# Nanobody mutations against bacterial thioredoxin

The target is bacterial thioredoxin, a small protein that reduces disulfide bonds.

Target sequence: MASGVIEVKDATFKDEVLDATEPVLVDFWAEWCGPCRMMAPVVEQMAQAYSGKMKVAKLNVDENPESASAYGVMSIPTLILFKGGKAVERFVGFRPKQELARLVDAKL

Starting nanobody: QLQLVESGGGLVQAGGSLRLSCTASGSIATMGWFRQGPGKEREFVAVIIWSDGSTYYVDSVKGRFTISRDNAKNTLYLQMNSLKSEDTAVYYCAAARAPYKVFRYWGKGTRVTVSS

Predicted structure:
Amino acid sequence: MASGVIEVKDATFKDEVLDATEPVLVDFWAEWCGPCRMMAPVVEQMAQAYSGKMKVAKLNVDENPESASAYGVMSIPTLILFKGGKAVERFVGFRPKQELARLVDAKL
Amino acid sequence: QLQLVESGGGLVQAGGSLRLSCTASGSIATMGWFRQGPGKEREFVAVIIWSDGSTYYVDSVKGRFTISRDNAKNTLYLQMNSLKSEDTAVYYCAAARAPYKVFRYWGKGTRVTVSS
Repeated sequence: MASGVIEVKDATFKDEVLDATEPVLVDFWAEWCGPCRMMAPVVEQMAQAYSGKMKVAKLNVDENPESASAYGVMSIPTLILFKGGKAVERFVGFRPKQELARLVDAKL
Repeated sequence: QLQLVESGGGLVQAGGSLRLSCTASGSIATMGWFRQGPGKEREFVAVIIWSDGSTYYVDSVKGRFTISRDNAKNTLYLQMNSLKSEDTAVYYCAAARAPYKVFRYWGKGTRVTVSS
């Protein structure tokens, strides 16, 4: 992963997200979603800023419906923070990095 | 309950063309086409944003497929040209009633078979 953001699929979600020892922030997105594309560089910046502290992943909801359904993802982009295999926080819609980092820090 | 009715599938020789249609029974904000080939996962094909007509395609169909809409008929189209055997799939129409929502409404699908 050149950007530090891990691509996750339904088949790898358990291993990469639920079984991870570190916190995992997952970006639920789709290719046709304009706000998701605006969020992509923010998510990449988060991966860089939180290296060693939090894993950052992305999951395409059109290609991976099981995980999106299991966590009630109804709108995109949606970011979900996982700790110890449990969803502990959810962020819906576009957010600038400074705001997202503040919200994530409050839950780490 | 929003209903989606697809039509236009069939058997076609490689290099041929088909046009798929999907009529929606109510208001929509985003519609798209997905497909599932034998033994494969469902994949994104094309999406159109109803309000401004913006379109998005998976790379494998760019230049061959065109998604379009007819607002008066509340109908989505997929023009499929230069068909290949790997385009063989059940094609599903999908819709959302608000922008940037996960697609919740799905048609039953229409089969497209491309023979070589």

The site spans target W32 and P35 and the loop from V73 to I76. Numbering is sequential along each chain and follows no antibody scheme. All structures and effects on binding here are computed, not measured. Each trial mutates the best design so far, called the incumbent.

## K101L+R104Y

Q: In the binder's CDR3 loop, K101 hydrogen-bonds to target S75, and R104 rests on target M74. If K101L+R104Y is made, would you predict a stronger or weaker binder?

A: Weaker, so neither mutation is kept. No reliable pose emerges. Losing the lysine's hydrogen bond may matter, but the mutations' effects cannot be separated.

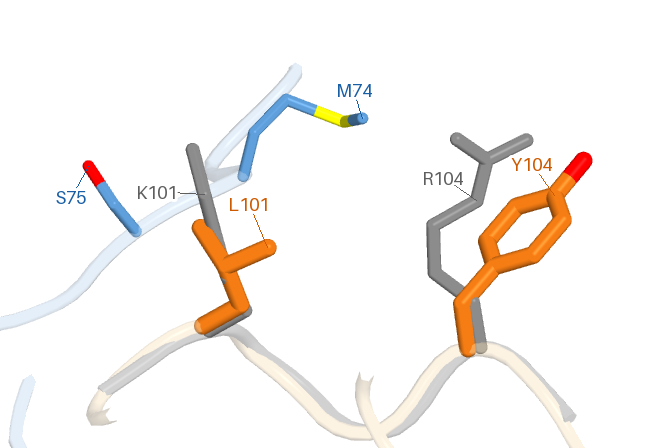
K101L+R104Y beside target M74 and S75, with old side chains gray, new ones orange and target residues blue. Each close-up shows one of several predicted models, with close polar atoms joined by dashes; the text goes by what most predictions agree on, which may be fewer bonds.

## Y56P+K101S

Q: Binder Y56, at the edge of CDR2, lies against target W32 and R37, while K101 bonds to target S75. Suppose Y56P+K101S is present. Is a poorer binder expected?

A: No, a better one, and the new incumbent. P56 still meets W32, while S101 only grazes the target. Binder I49 reaches W32, and R104 leaves M74. Binder E41 forms a salt bridge with target K9, though near the like-charged E63. Smaller side chains may let the nanobody settle differently, but neither mutation earns sole credit.

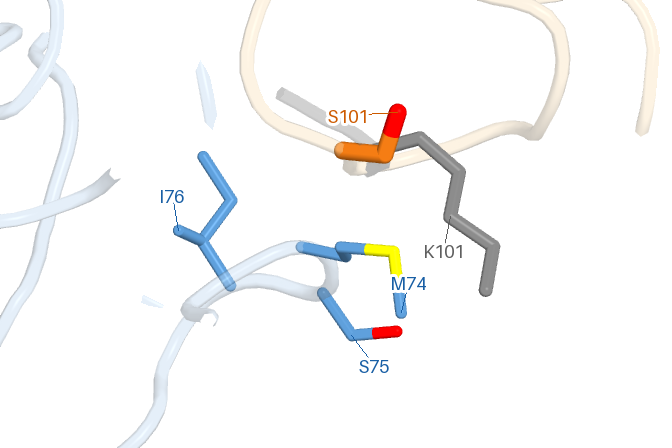
K101S beside target M74, S75 and I76.

## S101W

Q: Binder S101 brushes target W32, M74, S75 and I76. Does S101W bring stronger predicted binding than the incumbent's?

A: No, it weakens greatly, and serine stays. The nanobody has no dependable placement, perhaps because a rigid indole cannot fit beside the target loop.

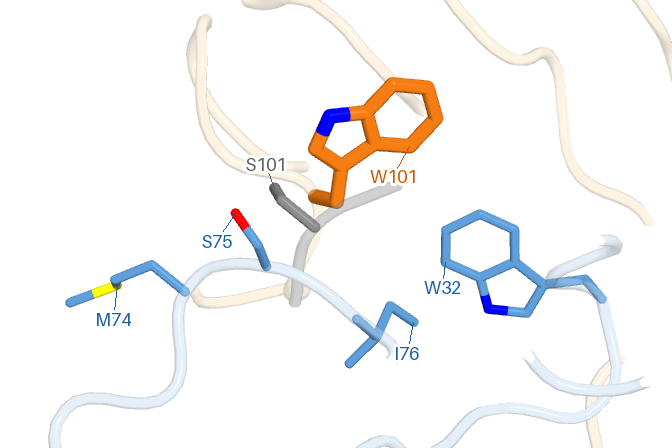
S101W among target W32, M74, S75 and I76.

## Y100S

Q: Binder Y100, in CDR3, contacts target W32, C33 and P35, and its backbone hydrogen-bonds to that of I76. With Y100S, would you predict a stronger or weaker binder?

A: Much weaker, so tyrosine stays. The backbone bond survives, but the ring's contacts vanish and binder I49 leaves W32. Serine is probably too small to cover this nonpolar patch.

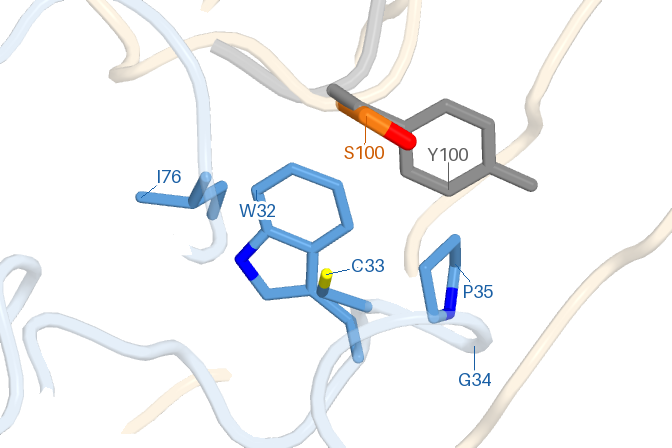
Y100S near target W32, C33, P35 and I76.

## Y100S+V102F

Q: Binder Y100 covers the patch around target P35. Binder V102 nestles against target V61, V73 and M74, pairing backbones with M74. Suppose Y100S+V102F is present. Is a poorer binder predicted?

A: Yes, a far poorer one, and the incumbent stands. No trustworthy pose appears. Y100S is already damaging alone, so the phenylalanine's share is unclear.

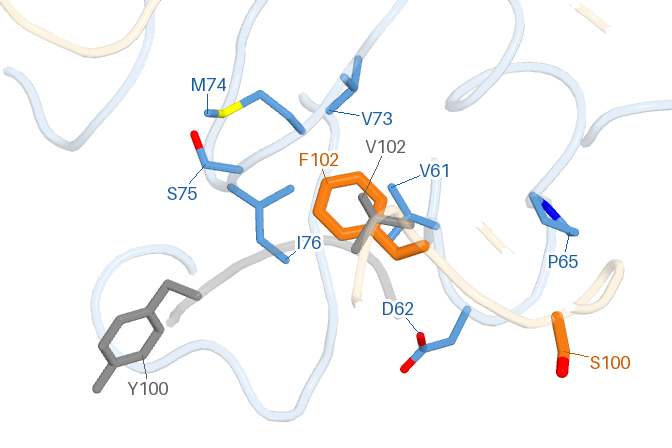
Y100S+V102F with target V61, V73, M74 and I76.

## P56G+F103Y

Q: Binder P56 and the CDR3 residue F103 both touch target W32. Does P56G+F103Y bring stronger modelled binding than the incumbent's?

A: No, it weakens sharply, and both mutations are dropped. The pose is uncertain. Glycine may loosen the backbone, or the added hydroxyl may fit badly near W32; this trial cannot tell which.

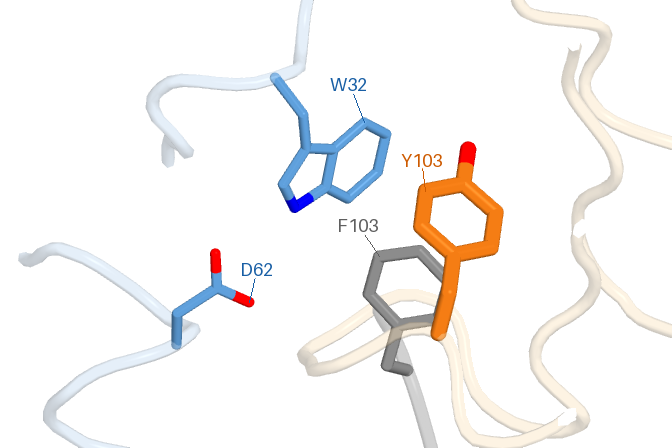
F103Y beside target W32 and D62.

## V102Y

Q: Binder V102 sits among target V61, V73 and M74. If V102Y is made, would you expect a stronger or weaker binder?

A: Far weaker, so valine stays. Tyrosine touches the same residues but loses the backbone hydrogen bond to M74. Its bulk likely pushes the main chains apart.

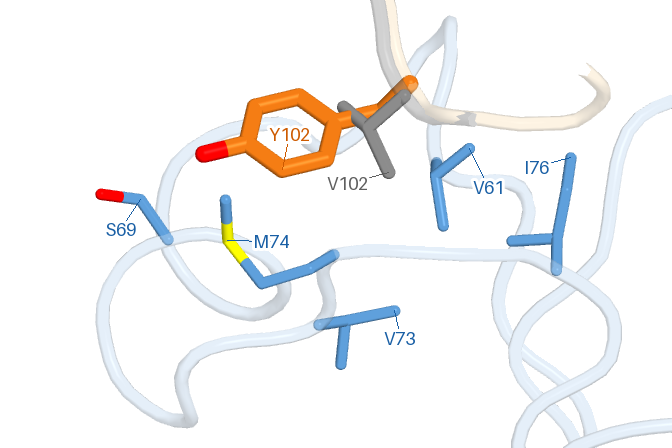
V102Y among target V61, V73 and M74.

## R104Y

Q: Binder R104 has no lasting target contact in the incumbent. Suppose R104Y is present. Is a poorer binder expected?

A: No, a better one, and Y104 is carried forward. It lies against target S69 and M74 and hydrogen-bonds to the V73 backbone, plausibly giving CDR3 another anchor. Its earlier setback came alongside K101L and in a different background, which shows how a pair can hide a useful mutation.

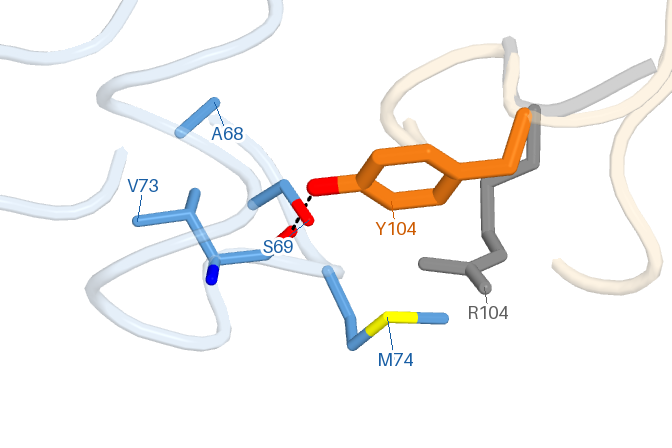
R104Y with target A68, S69, V73 and M74.

## P56L

Q: Binder P56 leans on target W32. Does P56L bring stronger predicted binding than the incumbent's?

A: No, it weakens greatly, and proline stays. Leucine also touches W32, so the contacts do not explain the drop. Proline's compact shape or backbone restraint may matter.

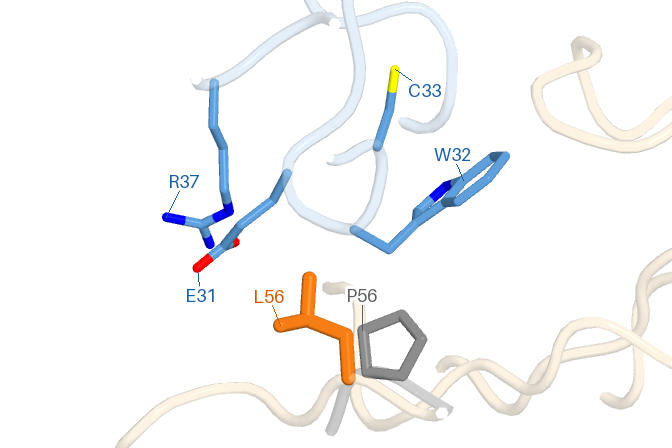
P56L near target E31, W32, C33 and R37.

## P56Y+V102F

Q: Binder P56 meets target W32, and V102 meets target V61, V73 and M74. With P56Y+V102F, would you predict a stronger or weaker binder?

A: Much weaker, and neither mutation is kept. No convincing pose forms. Crowding at 102 would agree with V102Y, though losing the proline may contribute.

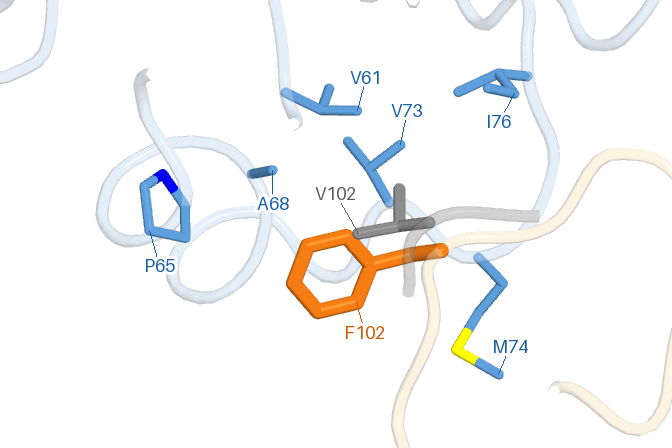
V102F among target V61, V73, M74 and I76.

## S101E

Q: Binder S101 now hydrogen-bonds to the backbone of target M74. Suppose S101E is present. Is a poorer binder predicted?

A: No, one about as good as before, so the incumbent stays. Glutamate trades the hydrogen bond for packing against M74, and these changes may roughly cancel.

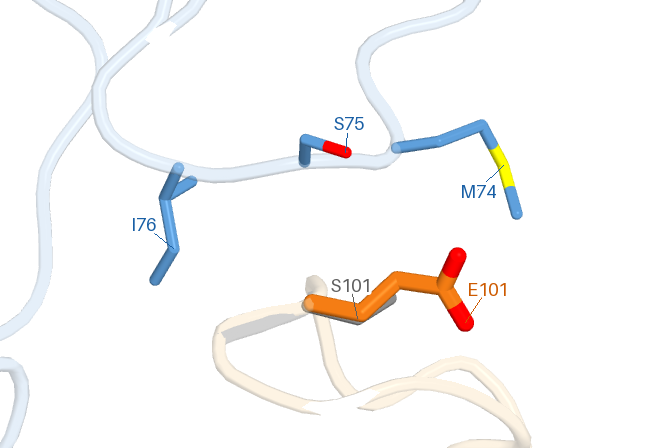
S101E beside target M74, S75 and I76.

## Y100A

Q: Binder Y100 covers target W32, C33 and P35 and pairs backbones with I76. Does Y100A bring stronger computed binding than the incumbent's?

A: No, it falls steeply, and tyrosine remains. The nanobody cannot be placed reliably. Like serine, alanine probably leaves too much of the patch uncovered.

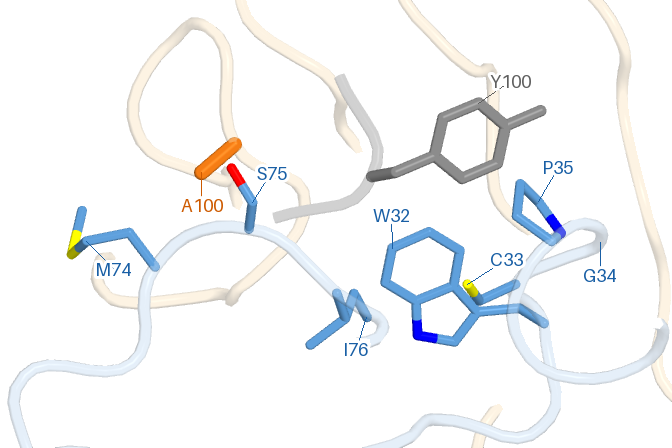
Y100A laid onto the earlier design's pose, near target W32, C33, P35 and I76.

## Y104F

Q: Binder Y104 contacts target S69 and M74 and bonds to the V73 backbone. If Y104F is made, would you expect a stronger or weaker binder?

A: Weaker, so Y104 stays. Phenylalanine keeps M74 but loses S69 and the hydrogen bond. Only the hydroxyl is removed, which suggests that it helps hold the ring in place.

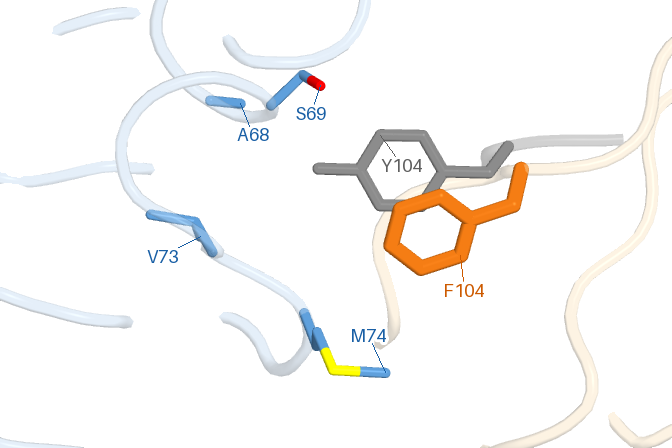
Y104F with target A68, S69, V73 and M74.

## Y100V

Q: Binder Y100 lies across target W32, C33 and P35. Suppose Y100V is present. Is a poorer binder expected?

A: Yes, a poorer one, and it is set aside. Valine touches target W32, C33 and I76 and keeps the backbone bond, but misses P35. Its branched hydrocarbon may partly replace the ring, making the loss milder than with serine or alanine.

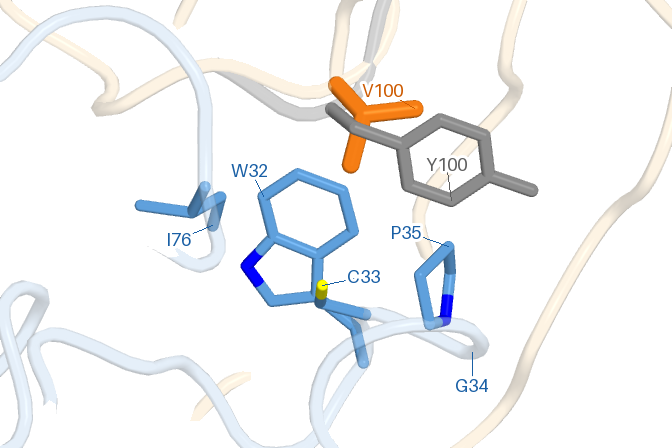
Y100V near target W32, C33, P35 and I76.

## T30M

Q: Binder T30, in CDR1, makes no consistent target contact in the incumbent. Does T30M bring stronger predicted binding?

A: Yes, and the variant becomes the incumbent. M30 reaches target W32, while binder Y100 gives up W32 and C33. Methionine's long, flexible, nonpolar side chain probably suits the indole well enough to outweigh that loss.

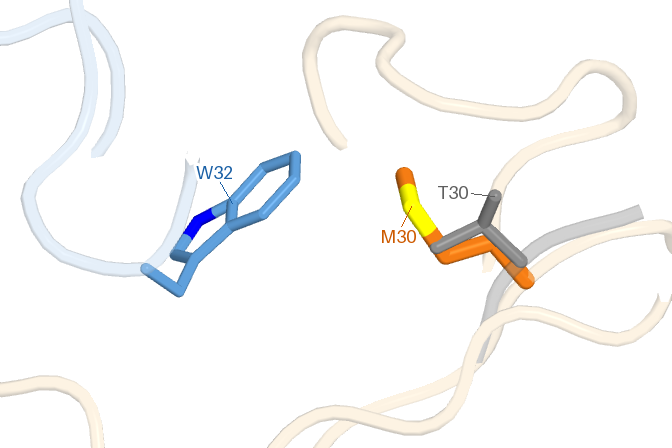
T30M beside target W32.

## V102N

Q: Binder V102 fits against target V61, V73 and M74, pairing backbones with M74. With V102N, would you predict a stronger or weaker binder?

A: Far weaker, so valine stays. Asparagine keeps V61 and bonds to the V73 backbone, but loses M74. Binder E41 loses its salt bridge, and Y104 its bond to target A68 and packing against S69. A polar amide seems ill suited to this hydrophobic spot.

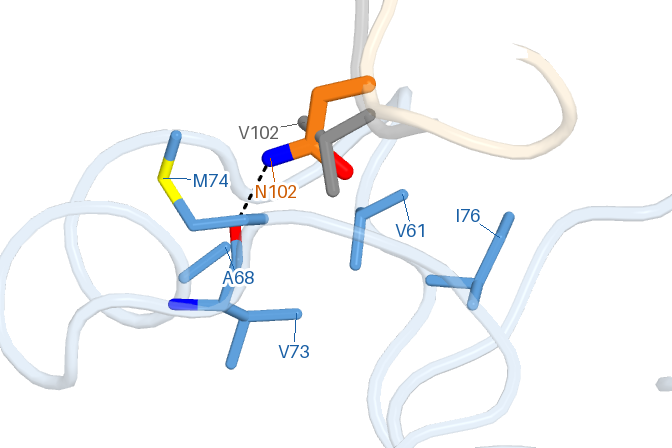
V102N among target V61, A68, V73 and M74.

## V102W

Q: Binder V102 again starts against target V61, V73 and M74. Suppose V102W is present. Is a poorer binder predicted?

A: Yes, a much poorer one, and the incumbent stands. Tryptophan reaches target V61, A68, S69 and V73, but binder positions 101 and 102 lose their hydrogen bonds to M74. The E41 salt bridge and Y104's bond to A68 also go. The bulky ring likely pries CDR3 off the target loop.

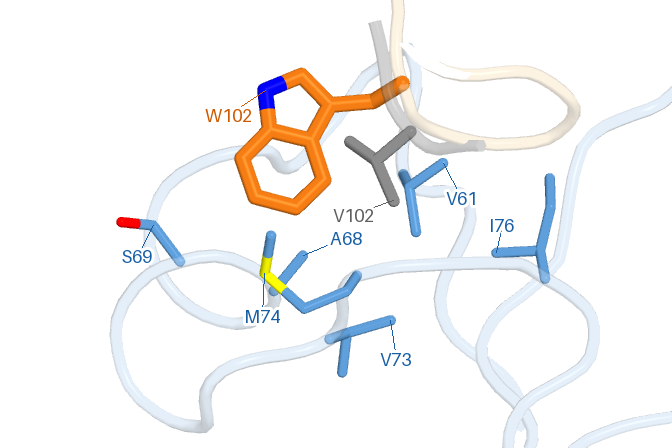
V102W among target V61, A68, S69, V73 and M74.

## T30M+Y56P+K101S+R104Y

The overall best design carries these four mutations. It has a confidently modelled interface and is predicted to bind far better than the start.

Final sequence: QLQLVESGGGLVQAGGSLRLSCTASGSIAMMGWFRQGPGKEREFVAVIIWSDGSTPYVDSVKGRFTISRDNAKNTLYLQMNSLKSEDTAVYYCAAARAPYSVFYYWGKGTRVTVSS

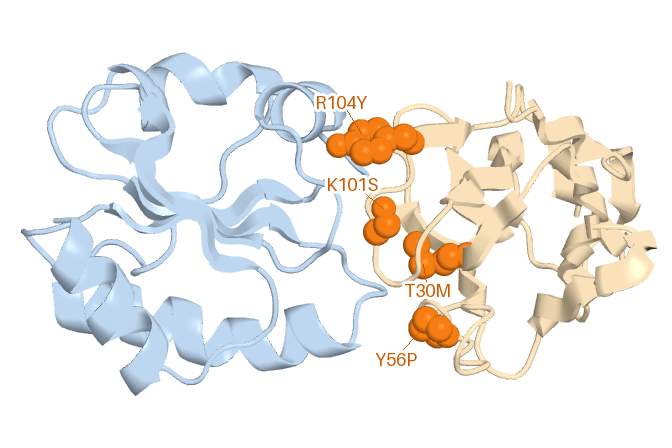
The final complex, with the target pale blue, the binder pale orange and the T30M+Y56P+K101S+R104Y side chains as orange spheres.

## What this target wants from a binder

The predictions favor nonpolar side chains around target W32, supplied by binder M30, F44, V47, P56 and F103. At 56, they prefer proline to leucine. In the binder's framework, F34 meets target D62 and E41 pairs with target K9, though neither is tested by mutation.

They also favor a CDR3 that pairs its backbone with target M74 and I76. Binder position 100 does best with a tyrosine reaching P35, and 102 with a small, hydrophobic valine. Position 104 does best with a tyrosine able to hydrogen-bond to the target backbone at A68, S69 and V73, while 101 accepts serine or glutamate.

For predicted binding, avoid small side chains at 100, tryptophan at 101, bulky or polar side chains at 102, and removal of the hydroxyl at 104.